The target is the bacterial protein Aec32: MANPVYLTLNGELQGLISSGCSSMPSIGNKAQIAHQDQIMVTSLSHGLSRAQNVNHQELTITKPVDKSSPLLGKAISENECLTCDFVFYRTNRFGINEPYYKLKLANARLSNIGLTVPHTINDSPGQAEESVSFTYESINWEHSVAGTSAYSLWSERIF

The starting minibinder is: GAFAELNLYRDKEDGKLRARIRGFYNEEDPDDRSDYDLVKEIIKPVYSFKELLETVDEFYEFAEEIFEEYN

Here is the predicted structure of the unmutated complex.
Amino acid sequence: MANPVYLTLNGELQGLISSGCSSMPSIGNKAQIAHQDQIMVTSLSHGLSRAQNVNHQELTITKPVDKSSPLLGKAISENECLTCDFVFYRTNRFGINEPYYKLKLANARLSNIGLTVPHTINDSPGQAEESVSFTYESINWEHSVAGTSAYSLWSERIF
Amino acid sequence: GAFAELNLYRDKEDGKLRARIRGFYNEEDPDDRSDYDLVKEIIKPVYSFKELLETVDEFYEFAEEIFEEYN
């Protein structure tokens, strides 16, 4: 039942942007006590490709509208430098939800925020979702259970 | 059906923040949003957070107009 991905988001100007984001006042019945100061991530899309040099995609997530939403508006307006710590969870063989994978973006910036309003809202008119895209200077991956890690730089394309 | 979309994005060519406001319609109300037709679009620069907040207000007014016209 718990969502498999949570984001801890820190901004150089605003501090802990993800503070309170998975609390009851922020996202209602989706709230998770164990993740109160993290953004609930409903989907994450990212990719790398290579020709001569590595080519990074912007990292895009979807999330509910939450306490961070107005702070992200300010962050994109001021091009605020961000640190993104994503943690992925899975249910282990004992039925316990455990972190197993981490993805960190360093010196990240918001490149896009999207909001969609449908004409007819069937079951959740207050359950709007938004999309958020990041560029970054570096990305770090870690499989916490297997004990492997790596990193990559956006390289000259960031400049 | 209809929907309205707001994107706040930083243009790669000049680094400026822009808002793109779009309205979509399709009388058959398909499940895939890519099957809707674009019926109205506004693109404008956003120079400050104050202007961003004003743009969000404009977006909701735009959405109401789309829903009234294409109900």

All structures and binding effects here are computed predictions that experiments would have to confirm.

Q: The binder's first strand takes two changes, F3Y and L8F. F3 rests against target T116, and L8 makes a backbone hydrogen bond with target I113. Is this variant worth pursuing?

A: Yes, it is predicted to bind better, and it becomes the current lead. F8 keeps the backbone bond, Y3 only grazes target T116 through H119, and binder Y9 eases off target N112. The contacts do not explain the gain or show which change supplies it.

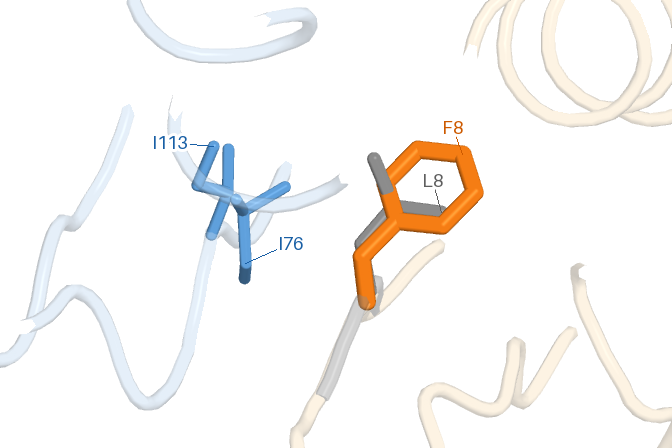
L8F beside target I76 and I113, with the old side chain gray, the new one orange and target residues blue. Dashes in these pictures mark polar contacts in a single prediction; the text goes by what most predictions agree on, which may be fewer bonds.

Q: F8L restores leucine opposite target I113, while D35A alters a binder loop residue with no stable target contact. Do they weaken the binder's hold?

A: Yes, the predicted hold drops sharply. L8 keeps the backbone bond and packs against I113, and A35 makes no lasting contact. The aromatic ring at position 8 may matter, though D35A could also disturb the binder's fold.

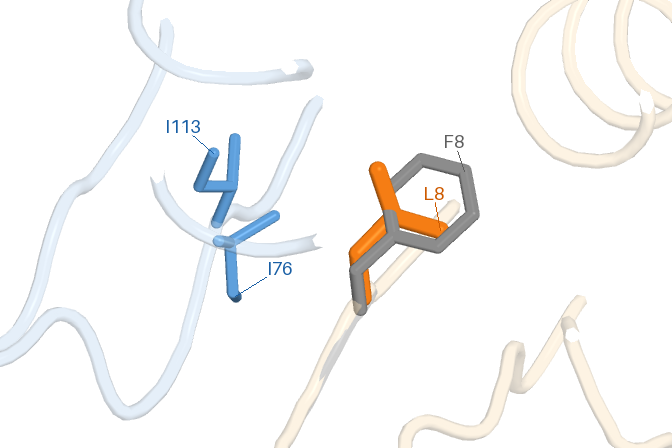
F8L beside target I76 and I113.

Q: Binder loop residue K12 brushes target E58, and F67, in the binder's helix, lies against target V117, P118 and H119. Where does K12Y with F67V land relative to the current lead?

A: About on par in the prediction, so neither change is kept. Y12 has no settled contact, and V67 just reaches target T120. Binder A63 now meets V117, perhaps compensating for the missing ring.

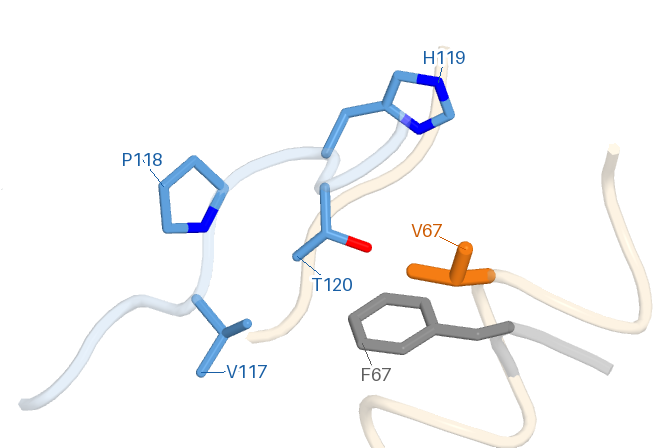
F67V beside target V117, P118, H119 and T120.

Q: K12H alone replaces the lysine that brushes target E58. Would this variant outcompete the current lead?

A: Plausibly not; they are modelled as evenly matched. H12 touches E58 just as lightly, suggesting that the lysine's positive charge contributes little.

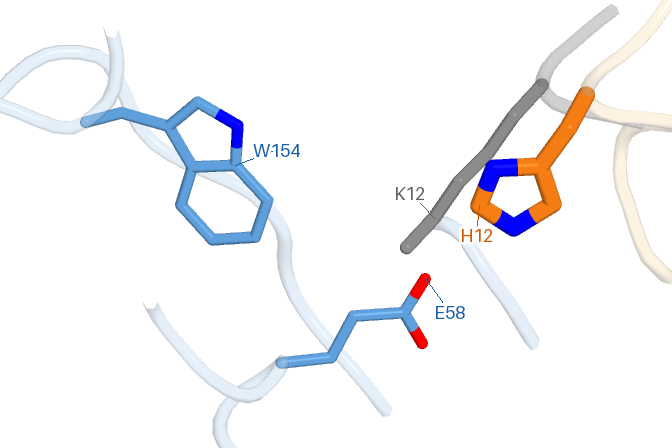
K12H with target E58 and W154.

Q: Y60L and F67V remove two rings from the binder's helix. Both cover target V117, and F67 also meets target P118 and H119. Does binding improve?

A: No, computed binding is about level. L60 skims V117, V67 loses touch with the target, and binder A2 loses its backbone bond to target H119. Binder A63 again settles against V117, which may make the rings dispensable.

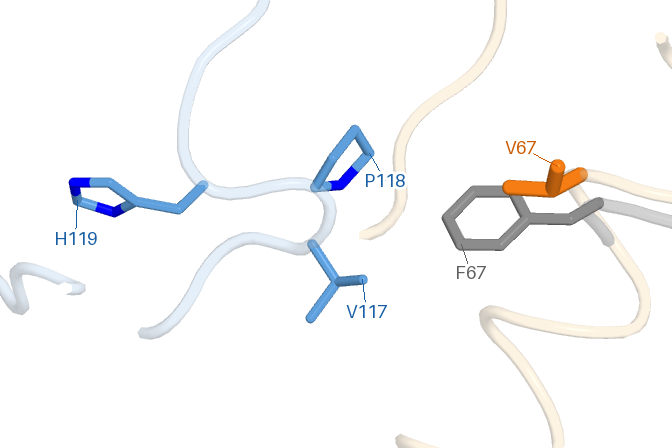
F67V beside target V117, P118 and H119.

Q: Binder L6 holds target L115 through both a backbone hydrogen bond and packing. Does L6Y do anything to binding?

A: Yes, it greatly weakens predicted binding. Y6 keeps both interactions, while binder F8 and Y9 gain packing against target I76 and N112, respectively. The contacts leave the loss unexplained, but a larger ring with a polar hydroxyl may fit poorly in this hydrophobic spot.

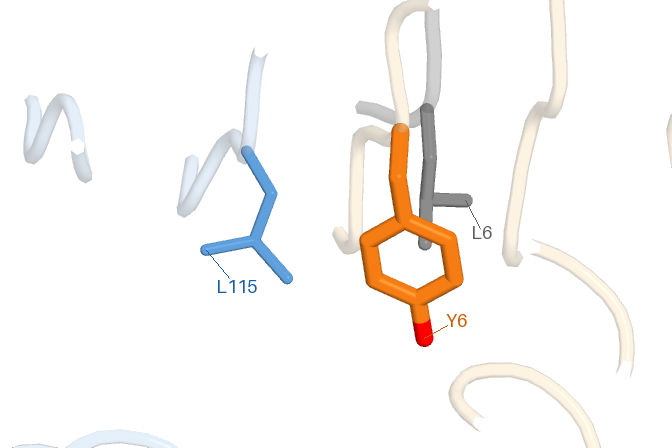
L6Y beside target L115.

Q: E5L replaces a strand glutamate that lightly touches target L115 and T116. Is this variant worth pursuing?

A: Not for binding, which is expected to stay about the same. L5 now leans on T116, but this extra contact with a small, partly polar residue apparently adds little.

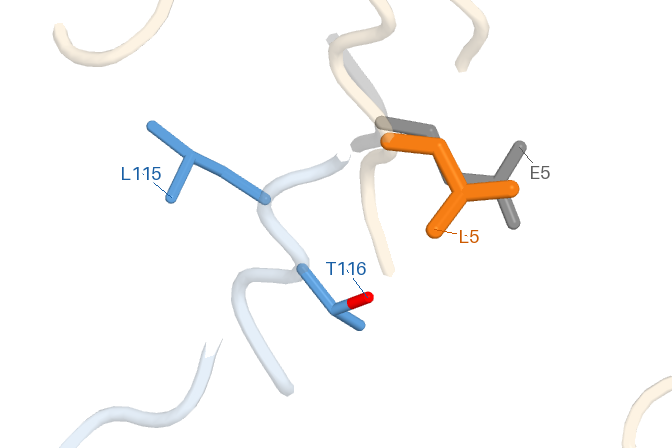
E5L beside target L115 and T116.

Q: Binder A4 pairs with target V117, backbone to backbone. Does A4M loosen the hold?

A: No, the modelled hold is essentially unaffected. M4 keeps the hydrogen bond and adds no packing, so this position seems to work through its backbone.

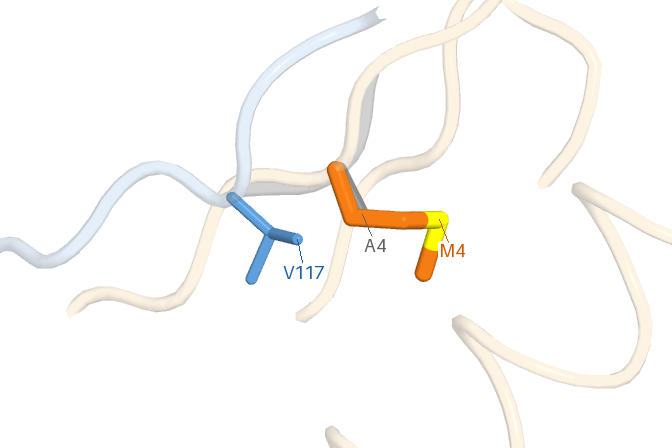
A4M beside target V117.

Q: Binder F8 bonds to the backbone of target I113, and binder helix residue F59 presses on target V117. Where does F8S with F59N land against the current lead?

A: Far below it in predicted binding. S8 retains the backbone bond, but N59 makes no lasting contact. Replacing two large hydrophobic rings with small polar groups probably costs buried surface, though neither change can be singled out.

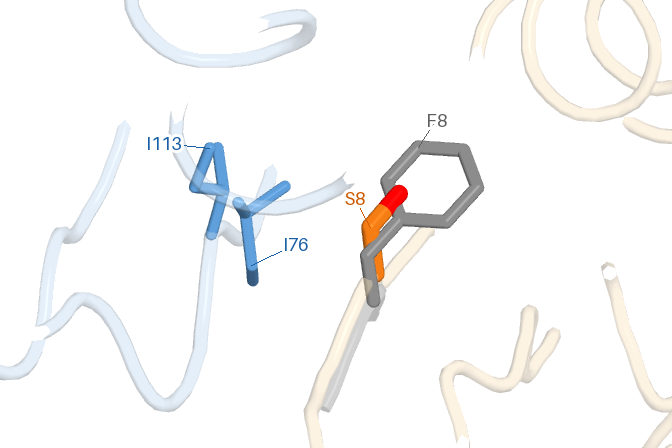
F8S beside target I76 and I113.

Q: S48T alters a binder loop residue that grazes target S77, and Y60M replaces a ring resting on target V117. Would this variant outcompete the current lead?

A: Probably not; their predicted binding is much alike. T48 still grazes S77, while M60 lets go of the target. Again, the contact made by Y60 looks expendable.

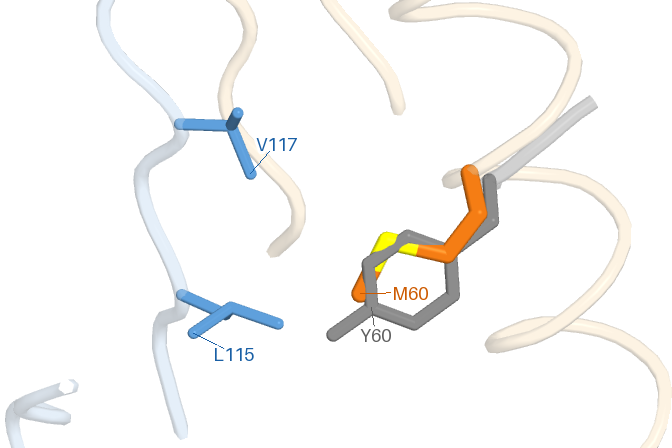
Y60M with target L115 and V117.

Q: Binder A2 makes a backbone bond with target H119, and binder N7 hydrogen-bonds to target N112. Do A2Y and N7S improve binding?

A: No, computed binding declines. S7 still bonds to N112, but Y2 trades the backbone bond for packing against H119, and binder F67 comes off target V117. Similar losses are tolerated in the Y60L and F67V variant, so the cause is unclear.

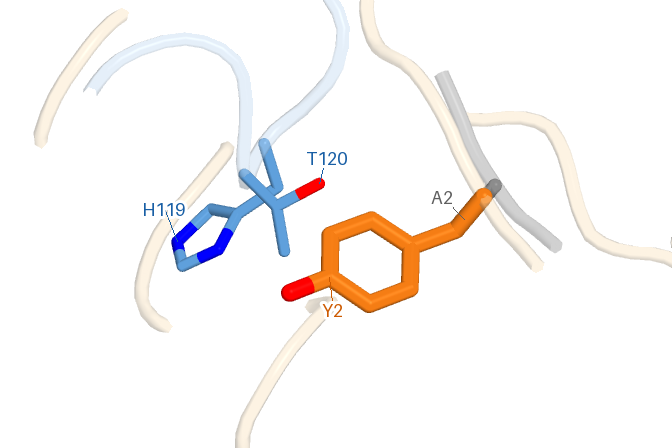
A2Y beside target H119 and T120.

Q: Binder Y3 only skims target T116 through H119. Does Y3A affect binding at all?

A: Not really; it is predicted to be neutral, and Y3 stays. A3 still brushes target V117, P118 and H119. Since the ring is dispensable, L8F looks the likelier source of the first variant's gain.

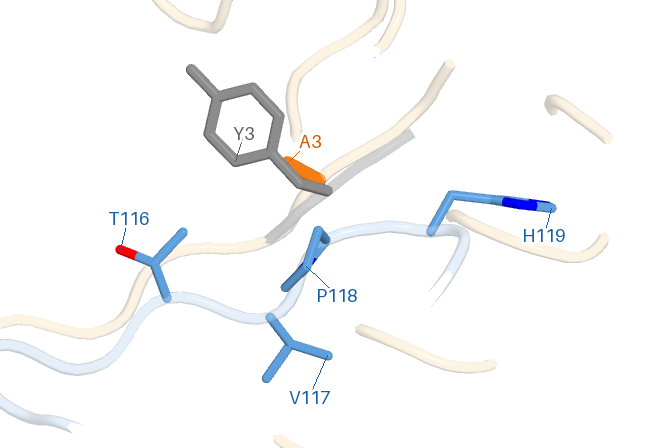
Y3A beside target T116, V117, P118 and H119.

Q: Binder Y9 lightly touches target S111 and N112, while L17, on the binder's second strand, sits against target I76. Is Y9Q with L17Y worth pursuing?

A: No, it is expected to bind far worse. Q9 packs against N112, and Y17 both packs against I76 and hydrogen-bonds to its backbone. However, binder R10 loses its own bond to that backbone and its contact with target N79. The bulky tyrosine may be crowding it out.

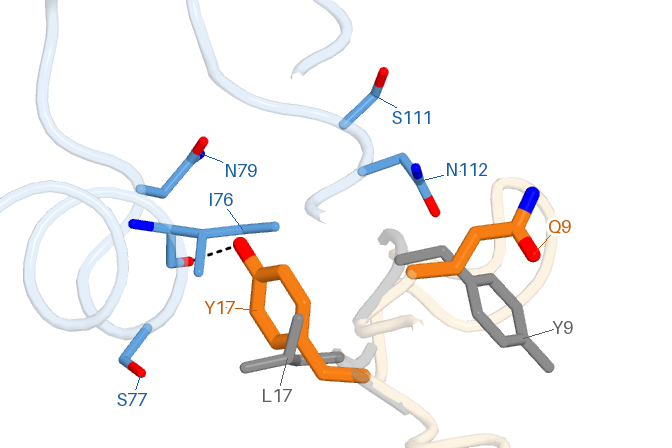
L17Y and Y9Q with target I76, S77, N79, S111 and N112.

Q: Now L17Y comes with A2E, replacing the leucine against target I76 and the alanine paired with target H119. Is the hold reduced?

A: Yes, the modelled hold is much weaker. E2 keeps the backbone bond and adds packing against H119. Y17 again bonds to I76, and binder R10 loses the same contacts. Suspicion falls on L17Y, the shared change, although neither variant isolates it.

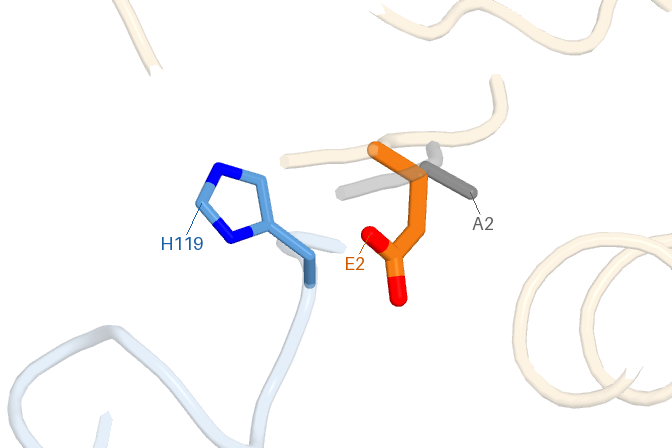
A2E beside target H119.

Q: R10, on the binder's first strand, hydrogen-bonds to the backbone of target I76, lies against target N79 and pairs with the backbone of target S111. Where does R10Y land relative to the current lead?

A: Above it in predicted binding, so this variant becomes the current lead. Y10 gives up the N79 contact and S111 pairing, but still bonds to I76 and now packs against it too. A rigid ring that both covers a hydrophobic residue and offers a hydrogen bond may suit this spot better than a flexible, charged arginine.

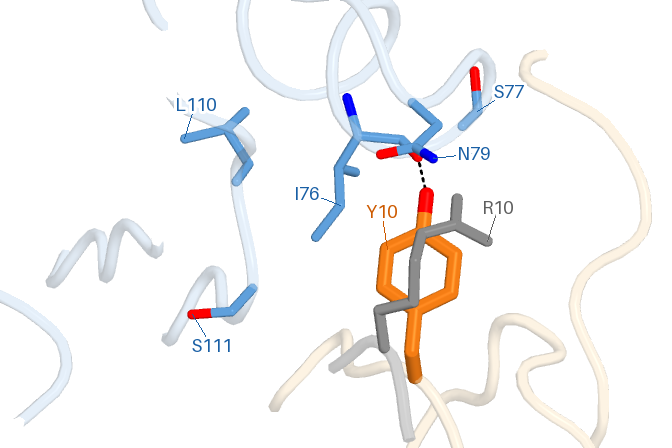
R10Y with target I76, S77, N79, L110 and S111.

Q: L17M replaces the leucine on target I76 with a longer, unbranched side chain. Would it outcompete the current lead?

A: No, it is predicted to lose. M17 reaches target S77 as well as I76, and binder Y60 gains contact with target L115. Leucine's compact shape may simply fit better here, which would agree with the tyrosine variants.

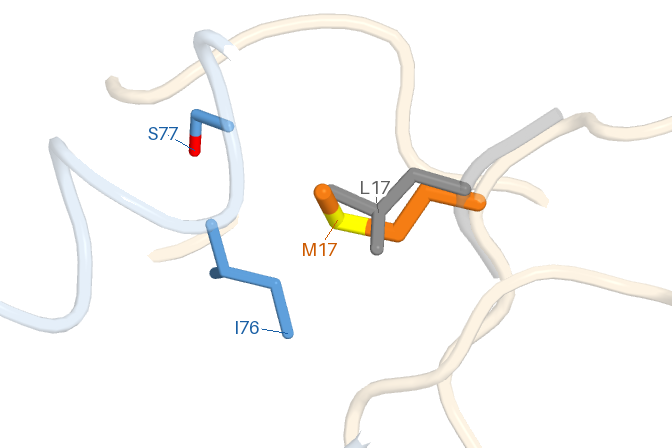
L17M beside target I76 and S77.

Q: Binder Y9 grazes target S111 and N112, while binder Y10 covers target I76 and bonds to its backbone. Do Y9N and Y10F improve binding?

A: No, computed binding falls. N9 gains a hydrogen bond and packing with N112. F10 lies against I76 and S111 but has no hydroxyl to bond with. That missing bond is a plausible cause, though Y9N may contribute.

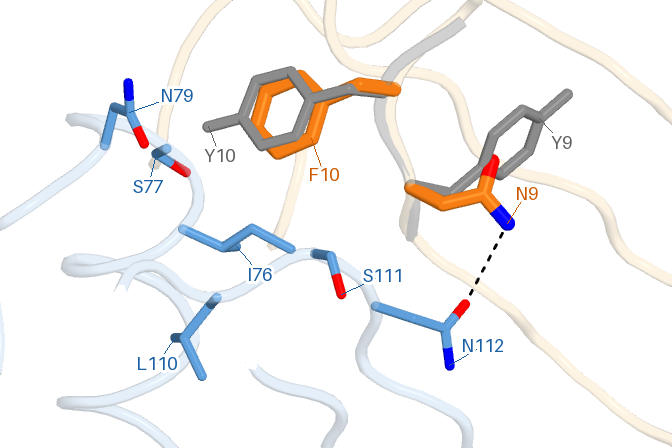
Y10F and Y9N with target I76, S77, N79, L110, S111 and N112.

Q: Binder L17 meets target I76, and binder F49 lies over G73 and K74 of the same target helix. Do L17F and F49M do anything to binding?

A: Yes, predicted binding weakens severely. F17 touches I76 and target S77, and M49 stays on G73 and K74. Farther away, binder D29 gains contacts with target T120 and I121, while binder Y60 leaves target V117. This hints at a shifted fit, which either change could cause.

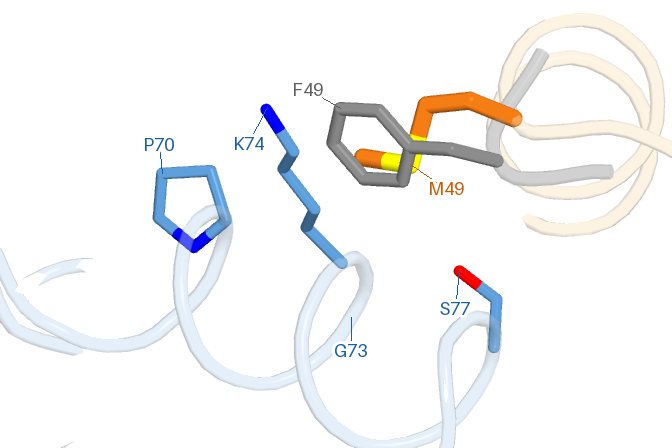
F49M with target P70, G73, K74 and S77.

The best design overall carries F3Y, L8F and R10Y, and is predicted to bind far better than the start, with a confidently modelled interface: GAYAELNFYYDKEDGKLRARIRGFYNEEDPDDRSDYDLVKEIIKPVYSFKELLETVDEFYEFAEEIFEEYN

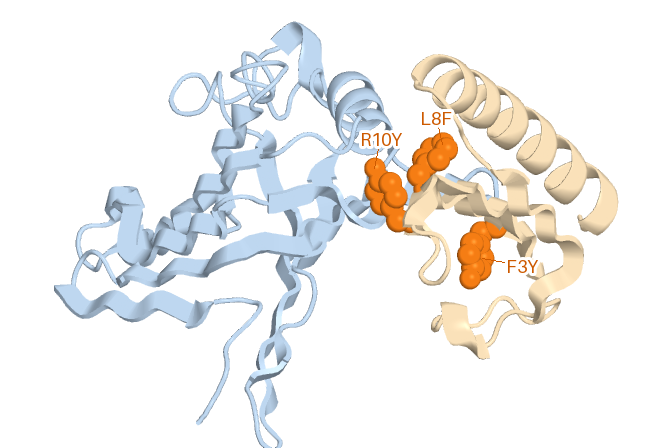
The final complex, with the target pale blue, the binder pale orange and the side chains changed by F3Y, L8F and R10Y as orange spheres.

What, then, does Aec32 want from a binder? The predictions favor a strand whose positions 4, 6 and 8 pair with the backbones of target V117, L115 and I113, with binder N7 bonding to target N112. Along that strand they prefer leucine at 6, probably phenylalanine at 8, and tyrosine at 10, which both covers target I76 and bonds to its backbone.

They also favor hydrophobic support: binder L17 against target I76, binder F49 and L52 over target G73, and binder F59 against target L115 and V117. The case for F49 and F59 rests on paired changes, and that for L52 on its contact alone. Binder positions 3, 4, 5, 12, 48, 60 and 67 tolerate the changes tried.

The predictions argue against tyrosine at 6 and methionine at 17 and, less directly, against aromatic rings at 17, small polar residues at 8 and 59, and removing the hydroxyl at 10. They appear to reward a well-fitting side chain more than one that merely adds contacts.